Researcher: A binder here has to cover leucines, a phenylalanine and other nonpolar groups on a largely helical surface, while accommodating charged residues nearby. The target is an ArsR/SmtB family transcription factor from Alphaproteobacteria.

Target sequence: MSIEDQYDALFKALGHRVRRRLLDLLRSGPQTTGHLCEAMHELDRCTVMQHLRVLERAGLVVVERRGRERWNHFDALPIHDLLYRAVAN

Starting 72-residue minibinder: DILEYMKKKLKDYDSAAKALSYLASGGDLGSFAAALKEAIEALEEDDDDDDDDEEKEDLISFLEFLYDVVQQ

Here is the predicted structure of the unmutated complex.
């Protein structure tokens, strides 16, 4: 996967308001999928999980399993790397 | 390259694109953050006759998200 393909995947992942909202919720700390579904009460659980999967594939969410719970962590490093490359030019 | 992607998304918001270009050319994250803030402000001031509120609000939301991430 090229660098440009990685950037395109990041922009596509960030191009949806729901996914940006999910990342905003995770900015203050890791959250379980159950907590995210409660915060996104206008969406069903299946829809929230689909968005989280897109974020996970883009590298923006890292999942930690604690027992039966799935804890979602926001990893901003791909975004910082992309922005750093932009300003370094 | 990131600036090229952003310019393509901002194609119909010329004042915001110009603000980003000016400040992002400063070559650091502080300059880029300032450009994002100016672009957001320019979009909020834009009261043209066309009602593209959904696209405009989504773009503002996207730029605000980036601004918050840069500020970490």
């Amino acid at each position: 996967m090229s660098i440009e393909d990685q950037y395109d995947a990041l922009f596509k992942a960030l191009g949806h308001r729901v996914r940006r909202r999910l990342l905003d919720l995770l900015r203050s700390g890791p959250q379980t999928t159950g907590h995210l579904c409660e915060a996104m009460h206008e969406l069903d659980r299946c829809t929230v999980m689909q968005h989280l999967r897109v974020l996970e594939r883009a590298g923006l969410v890292v999942v930690e399993r604690r027992g039966r719970e799935r804890w979602n962590h926001f990893d901003a490093l791909p975004i910082h790397d992309l922005l750093y490359r932009a300003v370094a030019n | 390259d990131i600036l090229e992607y952003m310019k393509k998304k901002l194609k119909d918001y010329d004042s915001a694109a110009k603000a980003l270009s000016y400040l992002a050319s400063g070559g650091d994250l502080g300059s880029f953050a300032a450009a994002l803030k100016e672009a957001i402000e320019a979009l909020e001031e834009d009261d043209d006759d066309d009602d593209d509120d959904e696209e405009k609000e989504d773009l503002i939301s996207f730029l605000e998200f980036l601004y918050d991430v840069v500020q970490q």

Modeller: Every structure and outcome here is computed, with none measured in an assay. The binder's first helix lies against target F11, L82 and A86, its third against L83 and V87, and its fourth across F11, L14, R20, L23, I79 and L83. Each variant is built on the best design so far, the incumbent, and compared with it.

Researcher: Does Y5→V, in the first helix, make a better or a worse binder?

Modeller: Neither; it is predicted to stay comparable. Tyrosine rests on target F11, whereas valine has no steady partner. A new salt bridge from binder E54 to target R17 may compensate. Y5 stays.

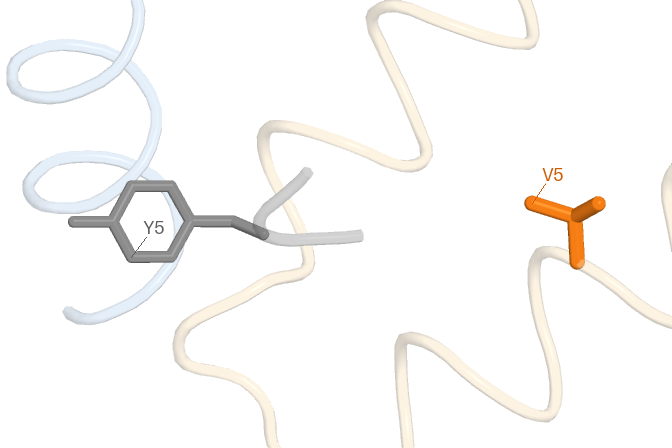
Y5→V, with the old binder overlaid on the new pose and no target residue near enough to draw; close-ups show old side chains gray, new ones orange and target residues blue. These views use one predicted model apiece and draw its polar contacts as dashes; the text counts only contacts that most of the models share.

Researcher: Does I2→F, in the same helix, improve complementarity?

Modeller: Yes, predicted binding improves. Phenylalanine keeps isoleucine's contacts with target L82 and A86 and adds Y7, suggesting that a broad ring bridges these residues better. Elsewhere, binder K8 pairs with target E4, and the fourth helix gains packing on F74 and I79. This becomes the incumbent.

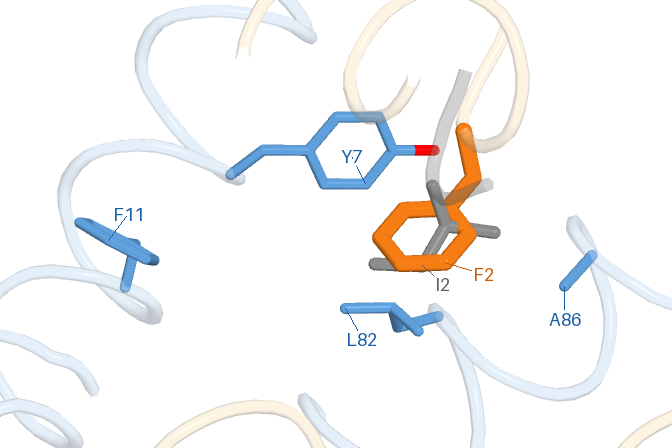
I2→F with target Y7, F11, L82 and A86.

Researcher: Can F2→V be regarded as beneficial?

Modeller: No, it is predicted to be detrimental. Valine touches the same target residues and even F11, but binder Y5 leaves target Y7 and the K8 salt bridge disappears. A small branched group probably fills the space less well. F2 stays.

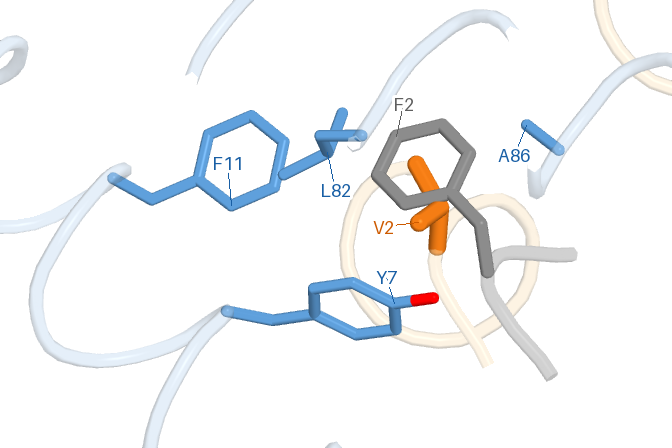
F2→V with target Y7, F11, L82 and A86.

Researcher: Is the binder better or worse with D58→S, in the fourth helix?

Modeller: Better, in the prediction. The incumbent's aspartate only grazes target F11 and G15. Serine nestles against G15 and hydrogen-bonds to its backbone, while binder S61 bonds to the backbone of target L14 and F62 reaches L10. A small, neutral group seemingly allows a closer approach. S58 is carried forward.

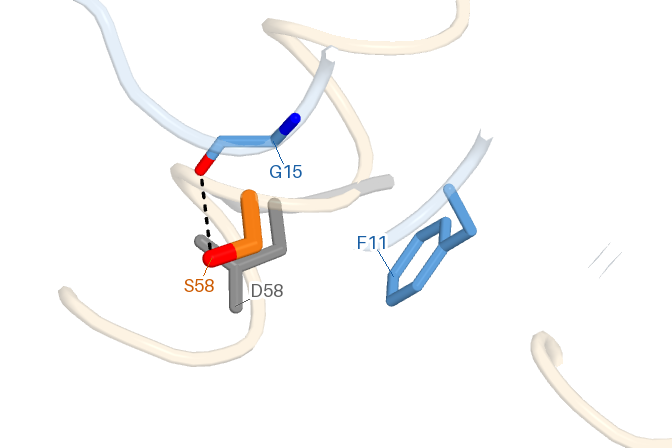
D58→S with target F11 and G15.

Researcher: Does F65→G improve the fit of that helix?

Modeller: No, predicted binding worsens sharply, and the binder cannot be placed reliably. The ring covers target L14, L23, F74 and I79. Glycine would leave that patch bare and may also loosen the helix.

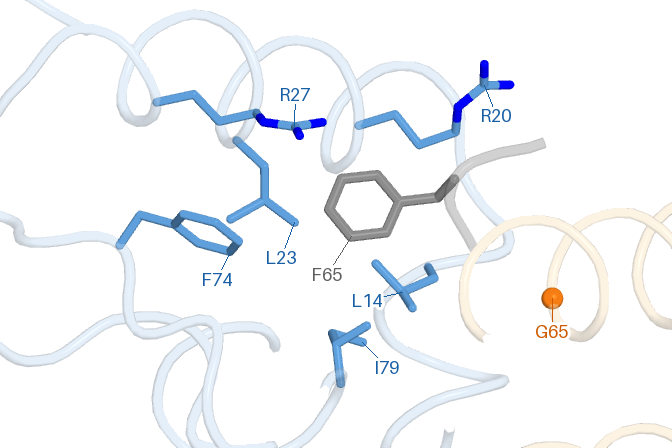
F65→G on the earlier pose, with target L14, L23, F74 and I79.

Researcher: Is Y5→R beneficial for engaging the target?

Modeller: No, it is predicted to be highly detrimental, with no dependable pose. In this incumbent, tyrosine lies on target Y7 and D8 and hydrogen-bonds to D8. Since valine was tolerated earlier, the trouble may be arginine's charge or length more than the missing ring.

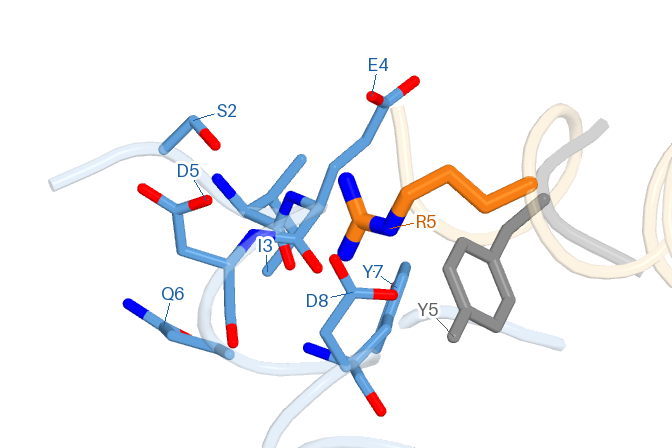
Y5→R on the earlier pose, with target E4, Y7 and D8.

Researcher: Does F65→L give a better or a worse binder?

Modeller: A worse one, as modelled. Leucine holds target F74 and I79 but loses L14 and L23. Binder S58 and S61 give up their backbone bonds, despite new polar links to target R20. Spanning this patch seems to take a larger side chain, so F65 stays.

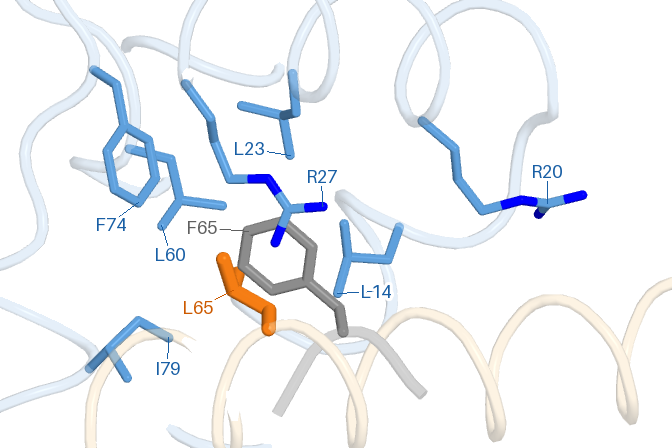
F65→L with target L14, L23, F74 and I79.

Researcher: Does F62→M + F65→E improve complementarity?

Modeller: No, predicted binding is far worse, and no convincing complex forms. F62 covers target L10, F11 and L14, next to the patch under F65. Removing both rings and putting a charge against nonpolar surface is probably costly, though the two effects cannot be separated.

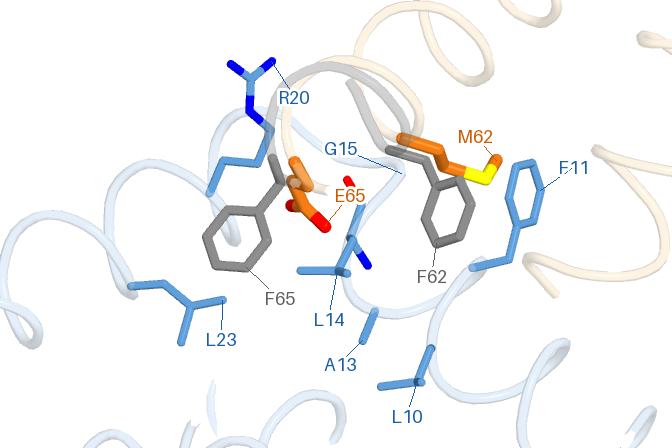
F62→M + F65→E on the earlier pose, with target L10, F11, L14 and L23.

Researcher: Can V69→F, a turn further along, be considered beneficial?

Modeller: Yes, it is predicted to be beneficial. Valine reaches only target I79, while phenylalanine also covers A76, H80 and L83. Binder F65 loses target F74, but filling this roomier site apparently outweighs that. F69 joins the incumbent.

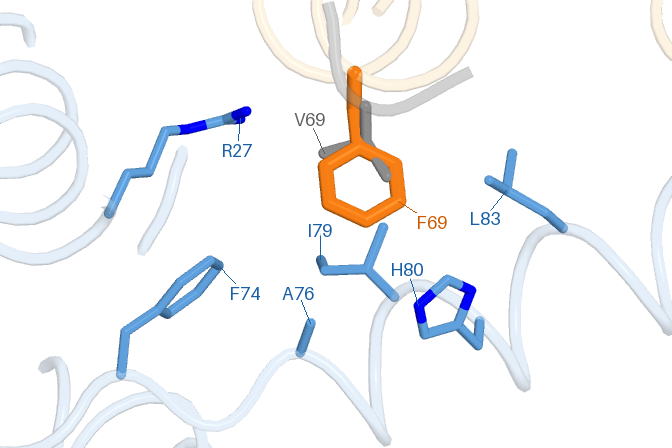
V69→F with target A76, I79, H80 and L83.

Researcher: Is the binder now better or worse with the reversion F2→I?

Modeller: Worse, by prediction. Isoleucine touches target Y7, L82, R85 and A86, and its backbone bonds to Y7, though binder F62 loses target L10. The contacts alone hardly explain the drop; the ring's shape may matter more. F2 stays.

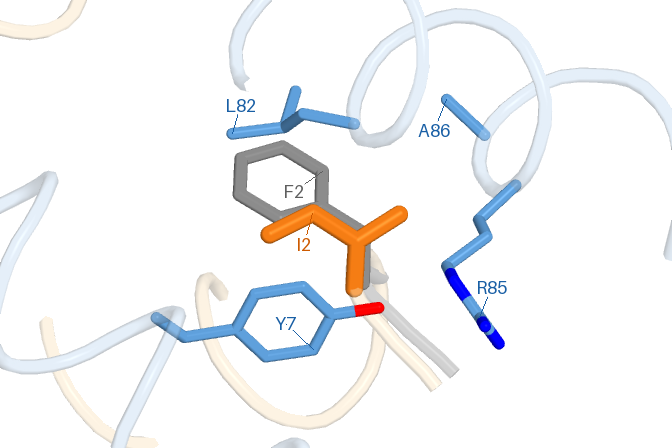
F2→I with target Y7, L82, R85 and A86.

Researcher: Does F2→M + F62→L improve the fit?

Modeller: No, modelled binding worsens greatly and the pose becomes uncertain. Both replacements are hydrophobic, yet they remove the rings lying on target Y7, L82 and A86 and on L10, F11 and L14. Shape probably counts, but neither substitution can be blamed alone.

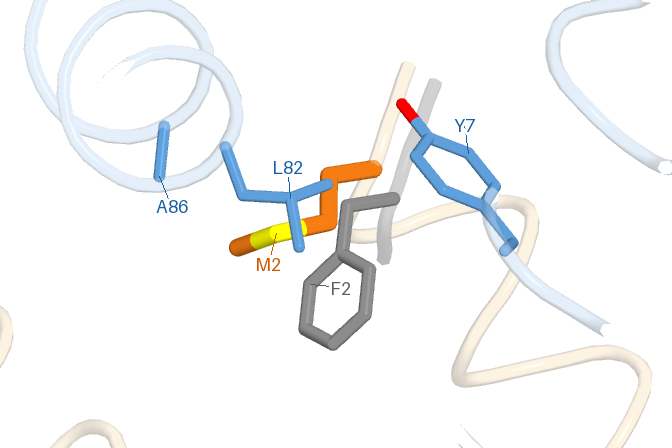
F2→M with target Y7, L82 and A86.

Researcher: Is V70→M + Q72→W, at the binder's C-terminal end, beneficial?

Modeller: No, the prediction is that it is detrimental. Methionine meets target L83 just as valine does. Tryptophan lies against target R27 and F74 but sacrifices glutamine's hydrogen bond to R27. That may be a poor trade, although either change could be responsible. Neither is kept.

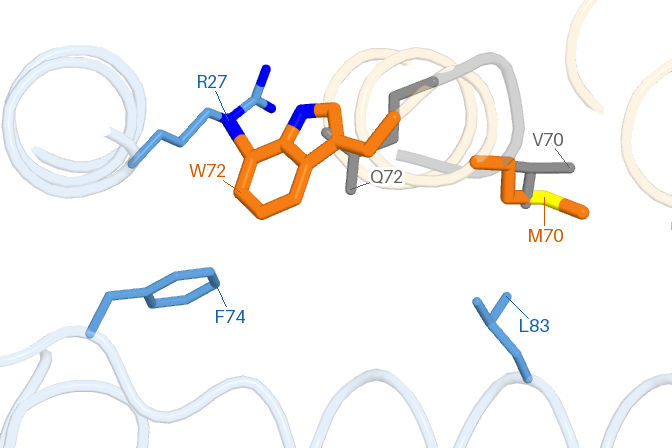
V70→M + Q72→W with target R27, F74 and L83.

Researcher: Does L59→Y + F69→L make a better or a worse binder?

Modeller: A far worse one, as computed. Position 59 touches target F11 either way, but leucine at 69 keeps only I79, losing A76, H80 and L83. Binder S61 also loses a bond to the backbone of target H16. The smaller residue at 69 is a plausible cause, though tyrosine may contribute.

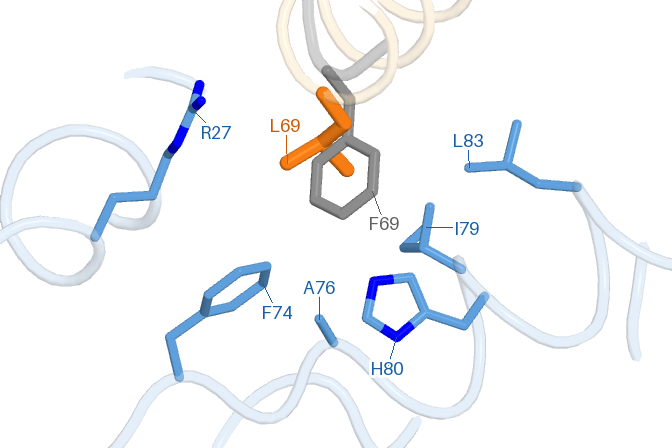
F69→L with target A76, I79, H80 and L83.

Researcher: Does D1→S + S61→N improve complementarity?

Modeller: Yes, binding is predicted to improve. Position 1 only brushes target Y7 before and after. At 61, serine's bonds to the backbone of target L14 and H16 give way to an amide that lies along G15, H16 and R20 and hydrogen-bonds to R20. That longer polar reach may help, but it is not tested alone. Both are carried forward.

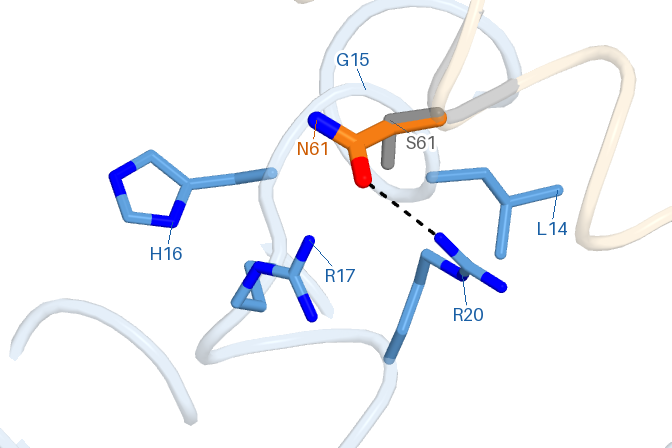
S61→N with target L14, G15, H16 and R20.

Researcher: Can D28→T, in a binder loop, be regarded as beneficial?

Modeller: No, it is predicted to be inconsequential. Both residues merely skim target V87, so the charge probably matters little there. D28 stays.

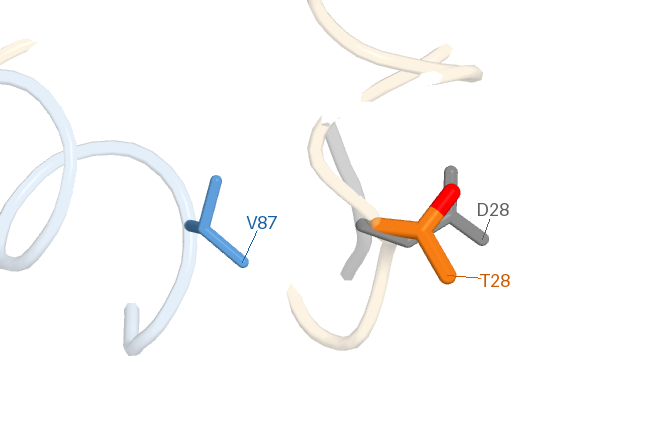
D28→T with target V87.

Researcher: Is the binder better or worse with E64→S + F65→Y?

Modeller: Neither; predicted binding is comparable. Serine gives up the salt bridge to target R20. Tyrosine preserves the ring's packing on target L14, R20, L23 and I79 and adds a hydrogen bond to R27. The changes may offset each other, or both be minor. The incumbent stands.

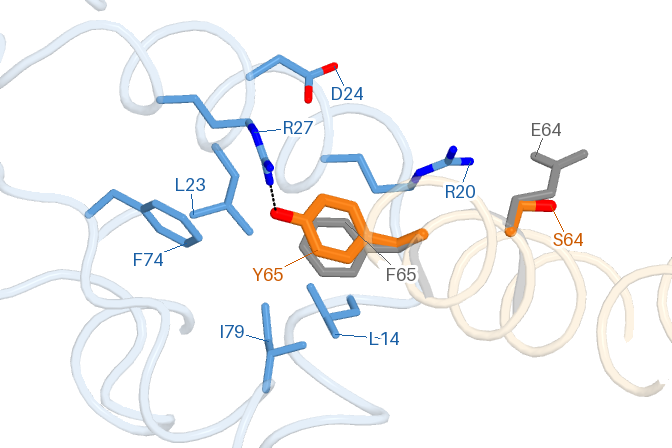
E64→S + F65→Y with target L14, R20, L23, R27 and I79.

Researcher: Does E64→M improve the fit?

Modeller: No, predicted binding is essentially unchanged. Methionine hardly meets target R20 and the salt bridge is gone. That pairing appears dispensable, perhaps because binder N61 and D68 also engage R20 in the incumbent. E64 stays.

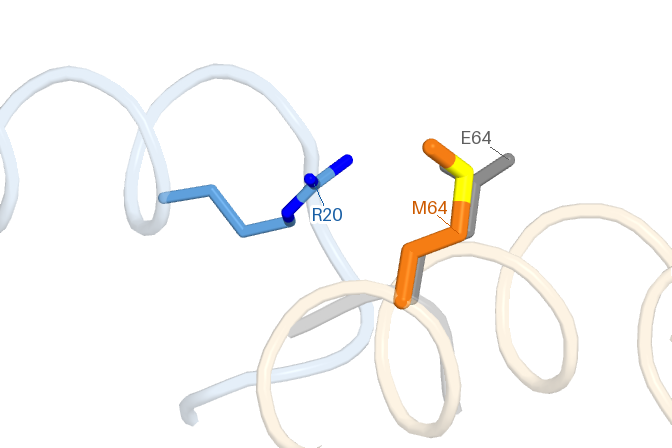
E64→M with target R20.

Researcher: Is F2→E beneficial for engaging the target?

Modeller: No, it is predicted to be severely detrimental, leaving no credible pose. A carboxylate against target Y7, L82 and A86 would presumably shed water without finding a countercharge.

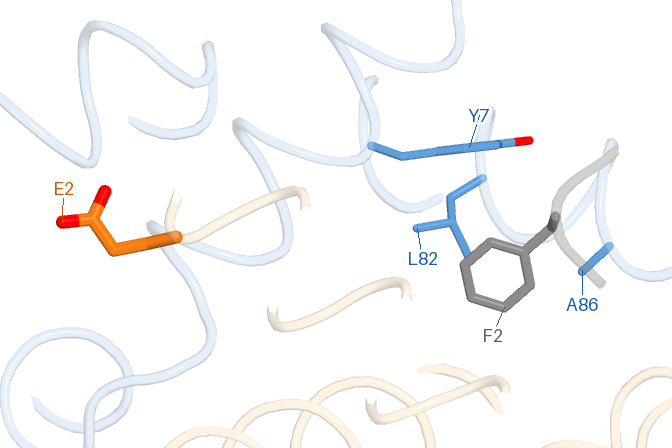
F2→E on the earlier pose, with target Y7, L82 and A86.

Researcher: Does G27→K, in the binder loop, give a better or a worse binder?

Modeller: Neither; it stays comparable in the prediction. Glycine grazes target V87, and lysine only grazes V87 and N89, probably remaining mostly in solvent. G27 stays.

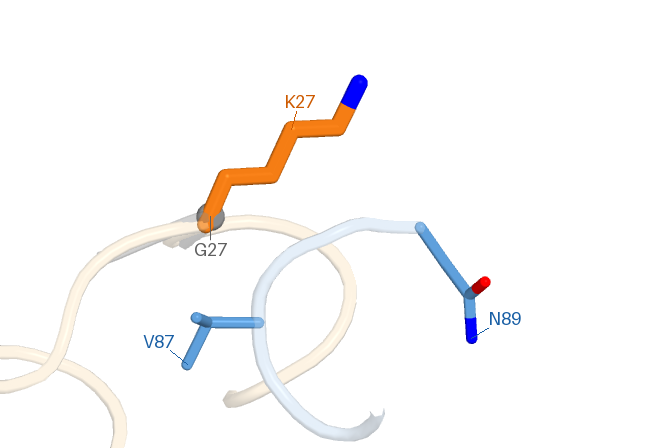
G27→K with target V87 and N89.

Researcher: Which design comes out best overall?

Modeller: The one carrying D1→S + I2→F + D58→S + S61→N + V69→F. It is predicted to bind far better than the start, with a confidently modelled interface.

Final sequence: SFLEYMKKKLKDYDSAAKALSYLASGGDLGSFAAALKEAIEALEEDDDDDDDDEEKESLINFLEFLYDFVQQ

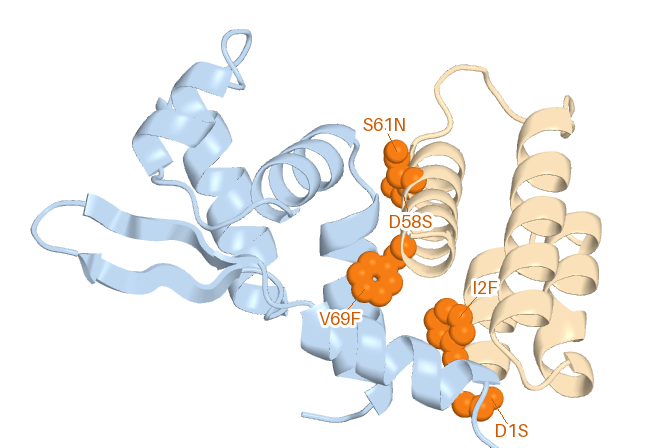
The final complex, with the target pale blue, the binder pale orange and side chains differing from the start as orange spheres.

Researcher: What does this target want from a binder?

Modeller: The predictions favor aromatic rings on its nonpolar patches: binder F2 on target Y7, L82 and A86; F65 on L14, L23 and I79, where tyrosine also seems acceptable; and F69 around I79, H80 and L83. Binder F62 covers target L10, F11 and L14 and looks worth keeping, though it is only ever replaced in paired substitutions. Binder L29, F32 and V70 add cover over target L83 and its surroundings.

Beside target G15 and R20, the predictions favor neutral polar groups: serine at 58 and possibly asparagine at 61. Binder positions 27, 28 and 64 tolerate the changes tried. The models argue against smaller aliphatic residues at 2, 65 and 69, glycine at 65, arginine at 5, and carboxylates on the nonpolar patches.